How can a small protein grip a surface that mixes oily side chains, acidic groups and the exposed backbone of a strand? That is the problem a 67-residue minibinder faces at this site on a DNA-binding Lrp family transcriptional regulator from Pseudomonadota. All structures and binding outcomes here are computed, with nothing measured.

Target: MEETGVIQGYTATLDRRQVGLGVLAFIRVKIDSHSEAEAEKFSHDVLKLSEVVACYSIAGDADFLLQVVAADLDSYADFAMAVVRRLPRIKEMQTTFVLKEIKAFKGFPLDVEQR

Starting binder: SPVVDAVDPRVLRALRSLLEAGHRETRRMLLRTYRDLLAKARTAAELRRLADKIEFLVAAVHGYRPQ

Predicted complex (target, then binder):
Amino acid sequence: MEETGVIQGYTATLDRRQVGLGVLAFIRVKIDSHSEAEAEKFSHDVLKLSEVVACYSIAGDADFLLQVVAADLDSYADFAMAVVRRLPRIKEMQTTFVLKEIKAFKGFPLDVEQR
Amino acid sequence: SPVVDAVDPRVLRALRSLLEAGHRETRRMLLRTYRDLLAKARTAAELRRLADKIEFLVAAVHGYRPQ
Repeated sequence: MEETGVIQGYTATLDRRQVGLGVLAFIRVKIDSHSEAEAEKFSHDVLKLSEVVACYSIAGDADFLLQVVAADLDSYADFAMAVVRRLPRIKEMQTTFVLKEIKAFKGFPLDVEQR
Repeated sequence: SPVVDAVDPRVLRALRSLLEAGHRETRRMLLRTYRDLLAKARTAAELRRLADKIEFLVAAVHGYRPQ
């Protein structure tokens, strides 16, 4: 499975609050341009942001969905304001704060009947 | 330092935006965080930075549009 690339690595599942990440948010981002080069630049710049734990190119009214963690709301504000300043061509950015994680992501299922 | 900057129009506007934020849970989160920080601020510049952050977060929840 490792030799075939089905297993890409190993990681521990962490409790984000115990490691000091009290804020979980999703950011929908719309950019001014949809050219392949500009989308690649946005994606490349996002990869450098340690607060962004996932980023998806999505269909619909927004172009990207970012999953973001921060220590607290004030730190989140600093991060999000920096994103607006440093990532060019952001047309719109909408934050949704997570109030409760009812079912957290724990990996992809191999066999859903047996779990 | 006794900073009495409650009359600063930016701070008042930020507090008004916070109290008028649409979702009750979002308003509670922001109030919990920023009430203590505003009370601890010692300078006009600190108060102004906090007011700017409050306004930004309220706008971000509603869809922030940079100029």

Each variant is compared with the parent, the best design so far.

## Positions 53 and 61

Binder Lys53 forms salt bridges with target Asp74 and Asp78, while binder Val61 contacts target Gln94 and Phe97. What is the net effect of mutating lysine 53 to aspartate and valine 61 to glycine?

Result: A large predicted loss in binding. No reliable pose emerges. Charge repulsion and lost packing are both plausible, but cannot be separated.

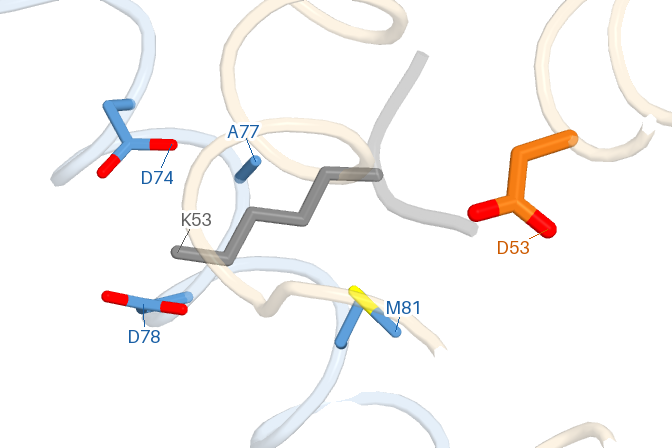
Lysine 53 to aspartate, overlaid on the parent's pose, with the old side chain gray, the new orange, and target Asp74, Ala77, Asp78 and Met81 blue. The close-ups each come from a single predicted structure, whose polar contacts are dashed; the description keeps to bonds found in a majority of the models.

## Positions 37 and 56

Binder Leu37 touches target Asp74, and binder Phe56 rests against target Ala80, Met81, Val84 and Met93. Is leucine 37 to aspartate with phenylalanine 56 to methionine an upgrade?

Result: No, a steep predicted downgrade. The binder cannot be placed with confidence. Putting an acid beside an acid may hurt, as may removing the ring.

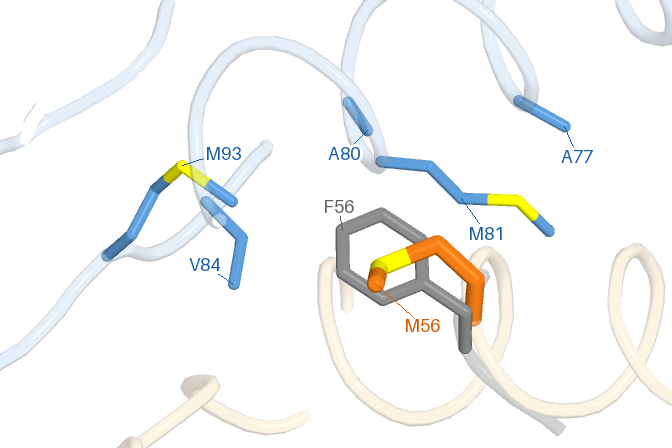
Phenylalanine 56 to methionine, with target Ala80, Met81, Val84 and Met93.

## Position 19

Leu19, in the binder's first helix, makes no consistent target contact. Does leucine 19 to alanine improve the fit?

Result: Yes, predicted binding improves, and this variant becomes the parent. Ala19 also stays off the target. Binder Thr26 now meets target Phe97, while target Asp74 loses its contacts with binder Tyr34 and keeps only its salt bridge to binder Lys53. The helices may settle differently, but the contacts do not clearly explain the gain.

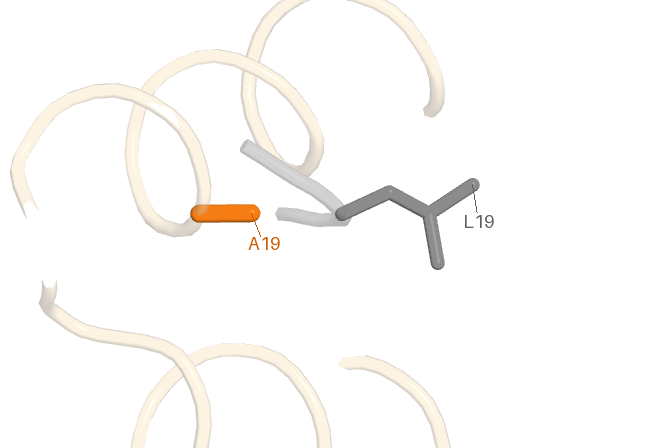
Leucine 19 to alanine, with the old binder overlaid on the new pose and no target residue nearby.

## Position 29

Met29, in the binder's second helix, lies against target Leu73 and Phe97. What is the net effect of methionine 29 to arginine?

Result: Essentially none on predicted binding, so the parent stays. Arg29 touches target Leu99 and hydrogen-bonds to the target backbone at Val98 and Leu99. These bonds may offset the lost hydrophobic packing.

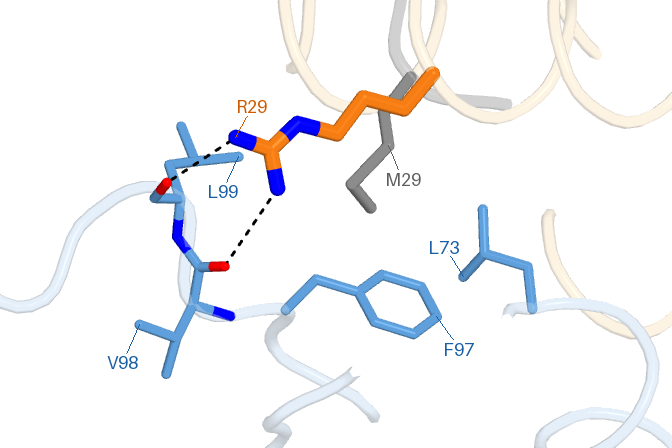
Methionine 29 to arginine, with target Leu73, Phe97, Val98 and Leu99.

## Positions 29 and 37

Binder Met29 covers target Leu73 and Phe97, and binder Leu37 adjoins target Asp74. Is methionine 29 to valine with leucine 37 to lysine an upgrade?

Result: No, a major computed downgrade. The complex has no dependable pose. Valine may be too short, and lysine may fit poorly despite the nearby acid; either mutation could be responsible.

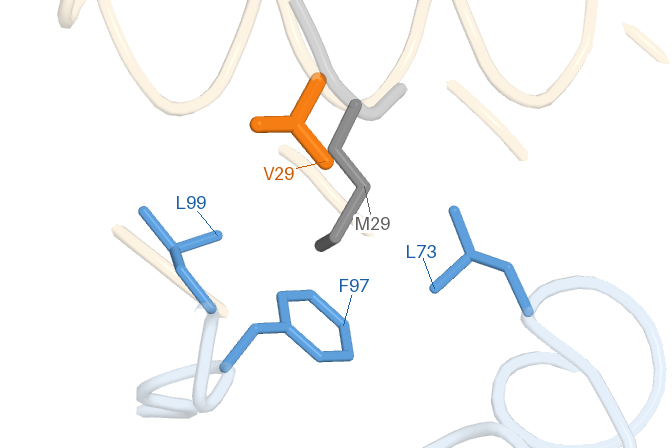
Methionine 29 to valine, with target Leu73, Phe97 and Leu99.

## Positions 64 and 66

In the binder's terminal loop, Tyr64 touches target Val84 and pairs its backbone with target Met93, while Pro66 meets target Val84 and Ile90. Does tyrosine 64 to lysine with proline 66 to glutamine improve complementarity?

Result: No, modelled binding worsens greatly. Lys64 only grazes target Glu92 and Met93. Gln66 contacts target Val84, Ile90, Glu92 and Met93 and bonds to the backbone of target Lys91. That apparently cannot replace the aromatic packing, the original backbone pairing or proline's rigidity.

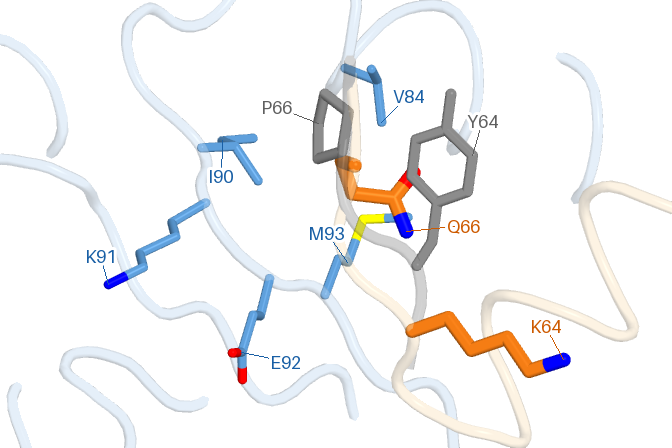
Tyrosine 64 to lysine and proline 66 to glutamine, with target Val84 and Ile90 through Met93.

## Positions 53 and 65

Binder Lys53 pairs with target Asp74 and Asp78, and binder Arg65 with target Glu92. What is the net effect of lysine 53 to proline and arginine 65 to glutamine?

Result: A heavy loss in predicted binding. Pro53 scarcely reaches target Ala77, Gln65 touches target Glu92 without a salt bridge, and binder Leu30 leaves target Leu73. Lost charge pairing probably contributes, and proline may also distort the third helix.

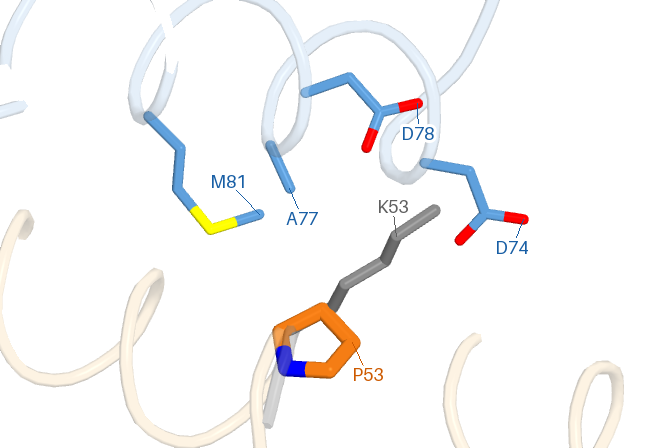
Lysine 53 to proline, with target Asp74, Ala77, Asp78 and Met81.

## Position 56

In the parent's third helix, Phe56 spans target Ala80, Met81 and Val84. Is phenylalanine 56 to leucine an upgrade?

Result: No, a large predicted downgrade. Leu56 retains only target Met81. Hydrophobicity alone seems insufficient, as this patch appears to need the ring's breadth.

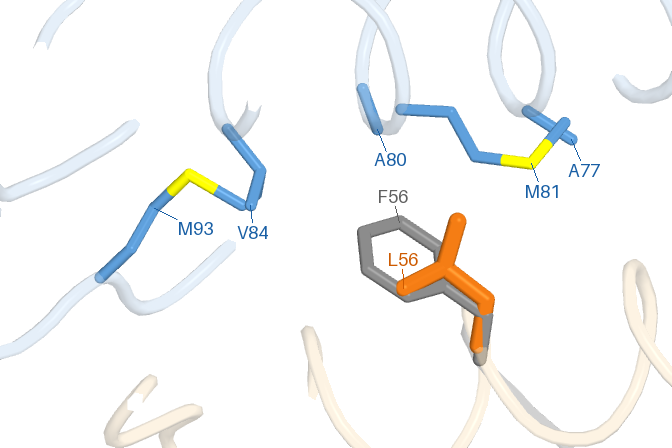
Phenylalanine 56 to leucine, with target Ala80, Met81, Val84 and Met93.

## Position 57

Leu57, next along the binder helix, nestles against target Tyr76 and Ala77. Does leucine 57 to lysine improve complementarity?

Result: No, binding is expected to be far weaker. No convincing pose is found, probably because burying a charge among these hydrophobic residues is costly.

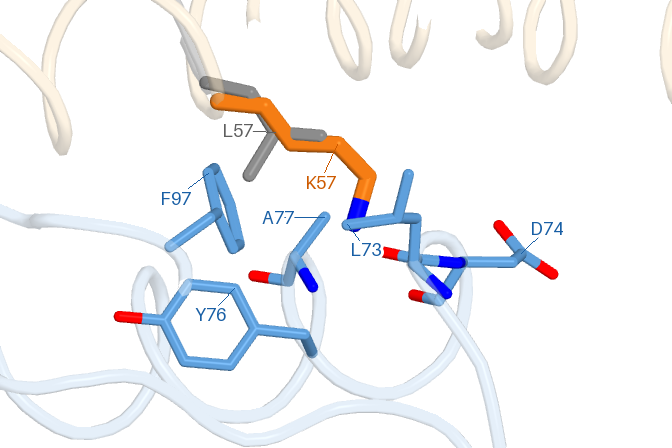
Leucine 57 to lysine, overlaid on the parent's pose, with target Leu73, Tyr76, Ala77 and Phe97.

## Position 25

Glu25, in the binder's second helix, leans on target Leu99. What is the net effect of glutamate 25 to leucine?

Result: A large loss in computed binding. Leu25 still touches target Leu99. Binder Thr26 leaves target Phe97, while binder Tyr34 and Lys53 recover their starting contacts with target Asp74. This reverses the shift that accompanies binder Ala19 and suggests a changed seating; the local contact does not explain the loss.

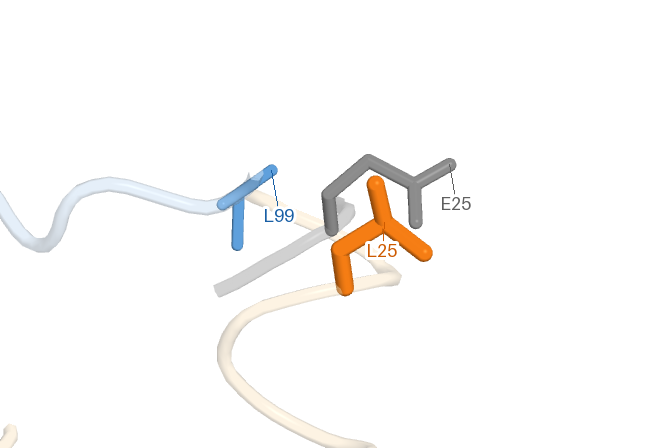
Glutamate 25 to leucine, with target Leu99.

## Positions 29 and 62

Binder Met29 contacts target Leu73 and Phe97, while His62, in the binder's third helix, brushes target Gln94. Is methionine 29 to tryptophan with histidine 62 to tyrosine an upgrade?

Result: No, a severe predicted downgrade. Trp29 reaches target Val23, Leu73, Phe97 and Leu99, Tyr62 skims target Glu92 and Gln94, and binder Thr26 loses target Phe97. The bulky indole may disturb neighbouring packing, though the tyrosine could share the blame.

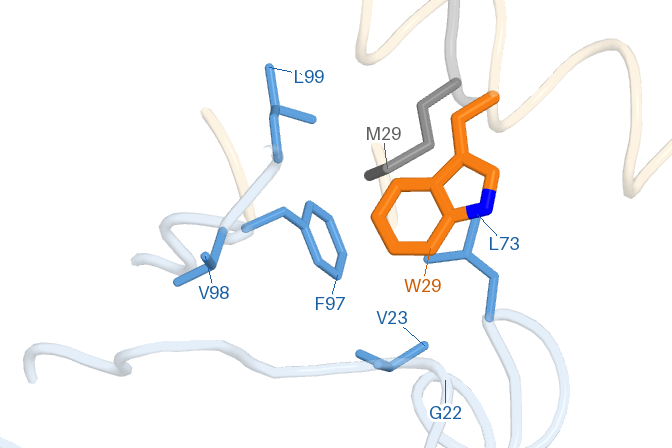
Methionine 29 to tryptophan, with target Val23, Leu73, Phe97 and Leu99.

## Position 57 again

Binder Leu57 sits against target Tyr76 and Ala77. Does leucine 57 to valine improve the fit?

Result: No, predicted binding worsens. Val57 keeps target Ala77 but trades target Tyr76 for Phe97. Staying nonpolar may explain why valine costs less than lysine, although it seems too short to replace leucine.

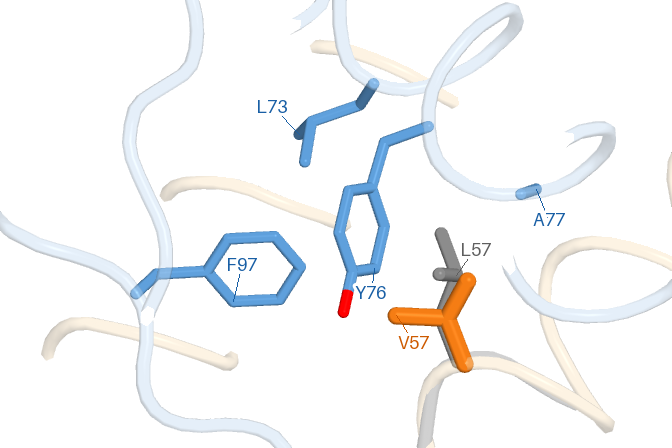
Leucine 57 to valine, with target Leu73, Tyr76, Ala77 and Phe97.

## Positions 26 and 60

Binder Thr26 touches target Phe97, and binder Ala60 shares a backbone hydrogen bond with target Thr95. What is the net effect of threonine 26 to valine and alanine 60 to glycine?

Result: No appreciable change in modelled binding, and the parent is kept. Val26 makes only glancing contact with target Phe97. Gly60 preserves the hydrogen bond, which needs no side chain and may explain the tolerance.

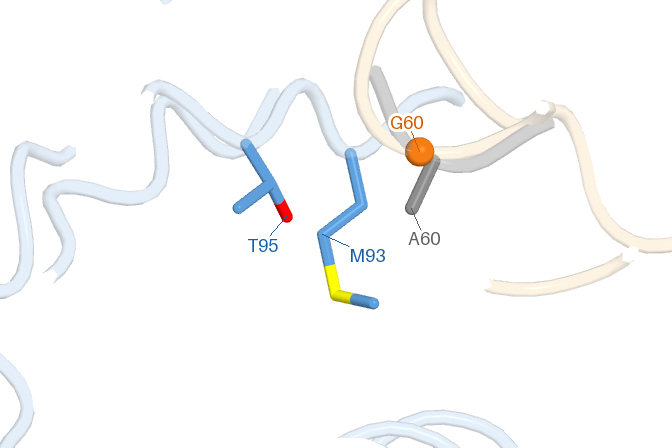
Alanine 60 to glycine, with target Met93 and Thr95.

## Position 56 again

The ring of binder Phe56 covers target Ala80, Met81 and Val84. Is phenylalanine 56 to valine an upgrade?

Result: No, a sharp computed downgrade. Val56 reaches only target Met81. Binder Tyr64 shifts its packing from target Val84 to Met93, and binder Thr26 leaves target Phe97. As with leucine, a smaller side chain probably leaves the patch underfilled.

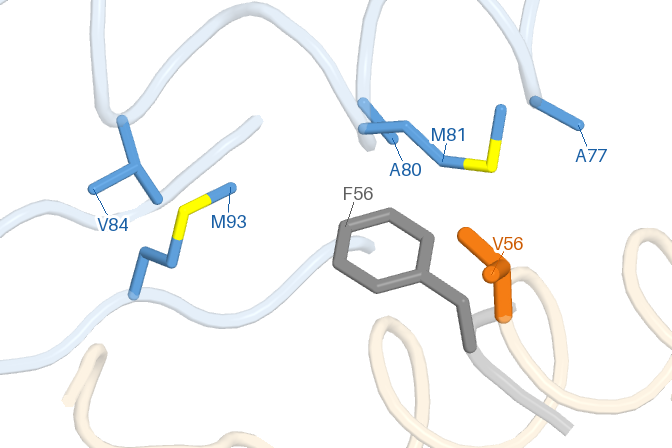
Phenylalanine 56 to valine, with target Ala80, Met81, Val84 and Met93.

## Position 61

Val61, late in the binder's third helix, touches target Phe97 and hydrogen-bonds through its backbone to target Gln94. Does valine 61 to arginine improve complementarity?

Result: No, predicted binding weakens. Arg61 keeps the hydrogen bond but loses target Phe97, and binder Leu30 parts from target Leu73. A compact hydrophobic group likely suits the ring better than a long, charged one.

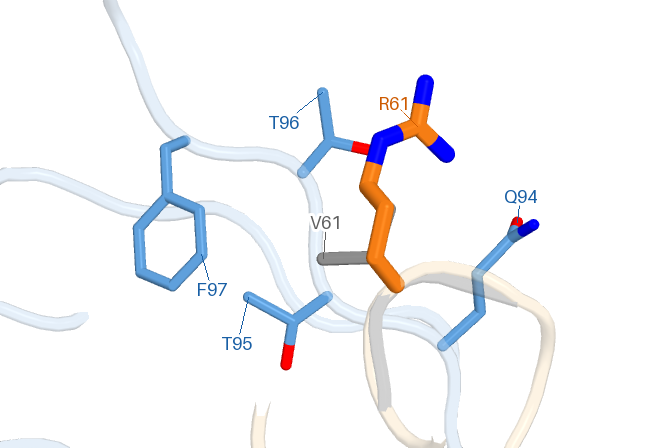
Valine 61 to arginine, with target Gln94 through Phe97.

## Positions 27 and 64

Arg27, in the binder's second helix, has no lasting target contact, while binder Tyr64 meets target Val84 and the backbone of target Met93. What is the net effect of arginine 27 to tyrosine and tyrosine 64 to tryptophan?

Result: A gain in predicted binding, and both mutations are kept. Tyr27 makes no consistent contact either. Trp64 retains the tyrosine's contacts and adds target Ile90, while binder Pro66 moves from target Val84 and Ile90 to Lys91. The larger ring may cover this patch better, but neither mutation is tested alone.

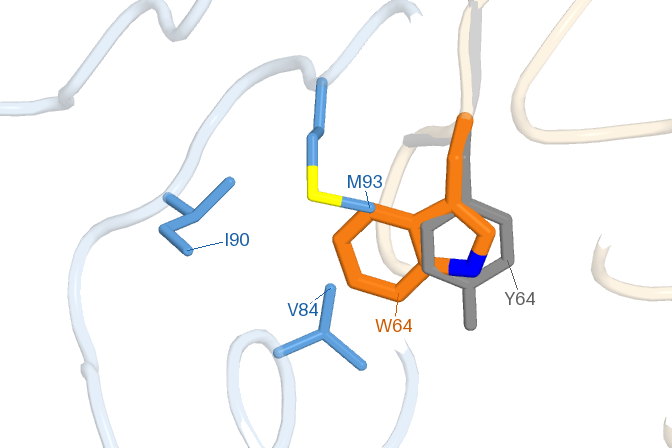
Tyrosine 64 to tryptophan, with target Val84, Ile90 and Met93.

## What does this target want?

The best design combines leucine 19 to alanine, arginine 27 to tyrosine and tyrosine 64 to tryptophan. Its interface is confidently modelled, and it is predicted to bind far better than the starting binder.

Final binder: SPVVDAVDPRVLRALRSLAEAGHRETYRMLLRTYRDLLAKARTAAELRRLADKIEFLVAAVHGWRPQ

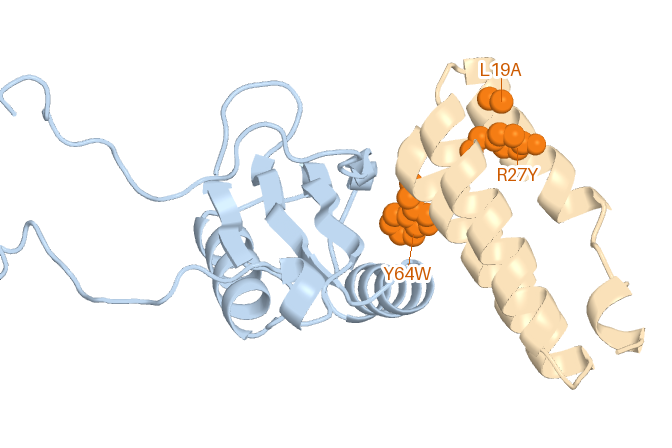
The final complex, with the target pale blue, the binder pale orange and the mutated side chains as orange spheres.

The predictions favor a hydrophobic core on the binder's third helix: a broad ring at 56 for target Ala80, Met81 and Val84, leucine at 57 for target Tyr76 and Ala77, and compact valine at 61 for target Phe97. Paired mutations suggest, less firmly, positive charges at binder 53 and 65 facing the target's acids, and a large aromatic at 64. The backbone at binder 60 and 64 engages the target strand.

On the binder's second helix, the predictions favor glutamate over leucine at 25 and accept methionine or arginine at 29. Away from the interface, they prefer alanine to leucine at 19. They argue against shrinking binder 56 or 57, putting positive charge at 57 or 61, and assuming that extra contacts make a better design.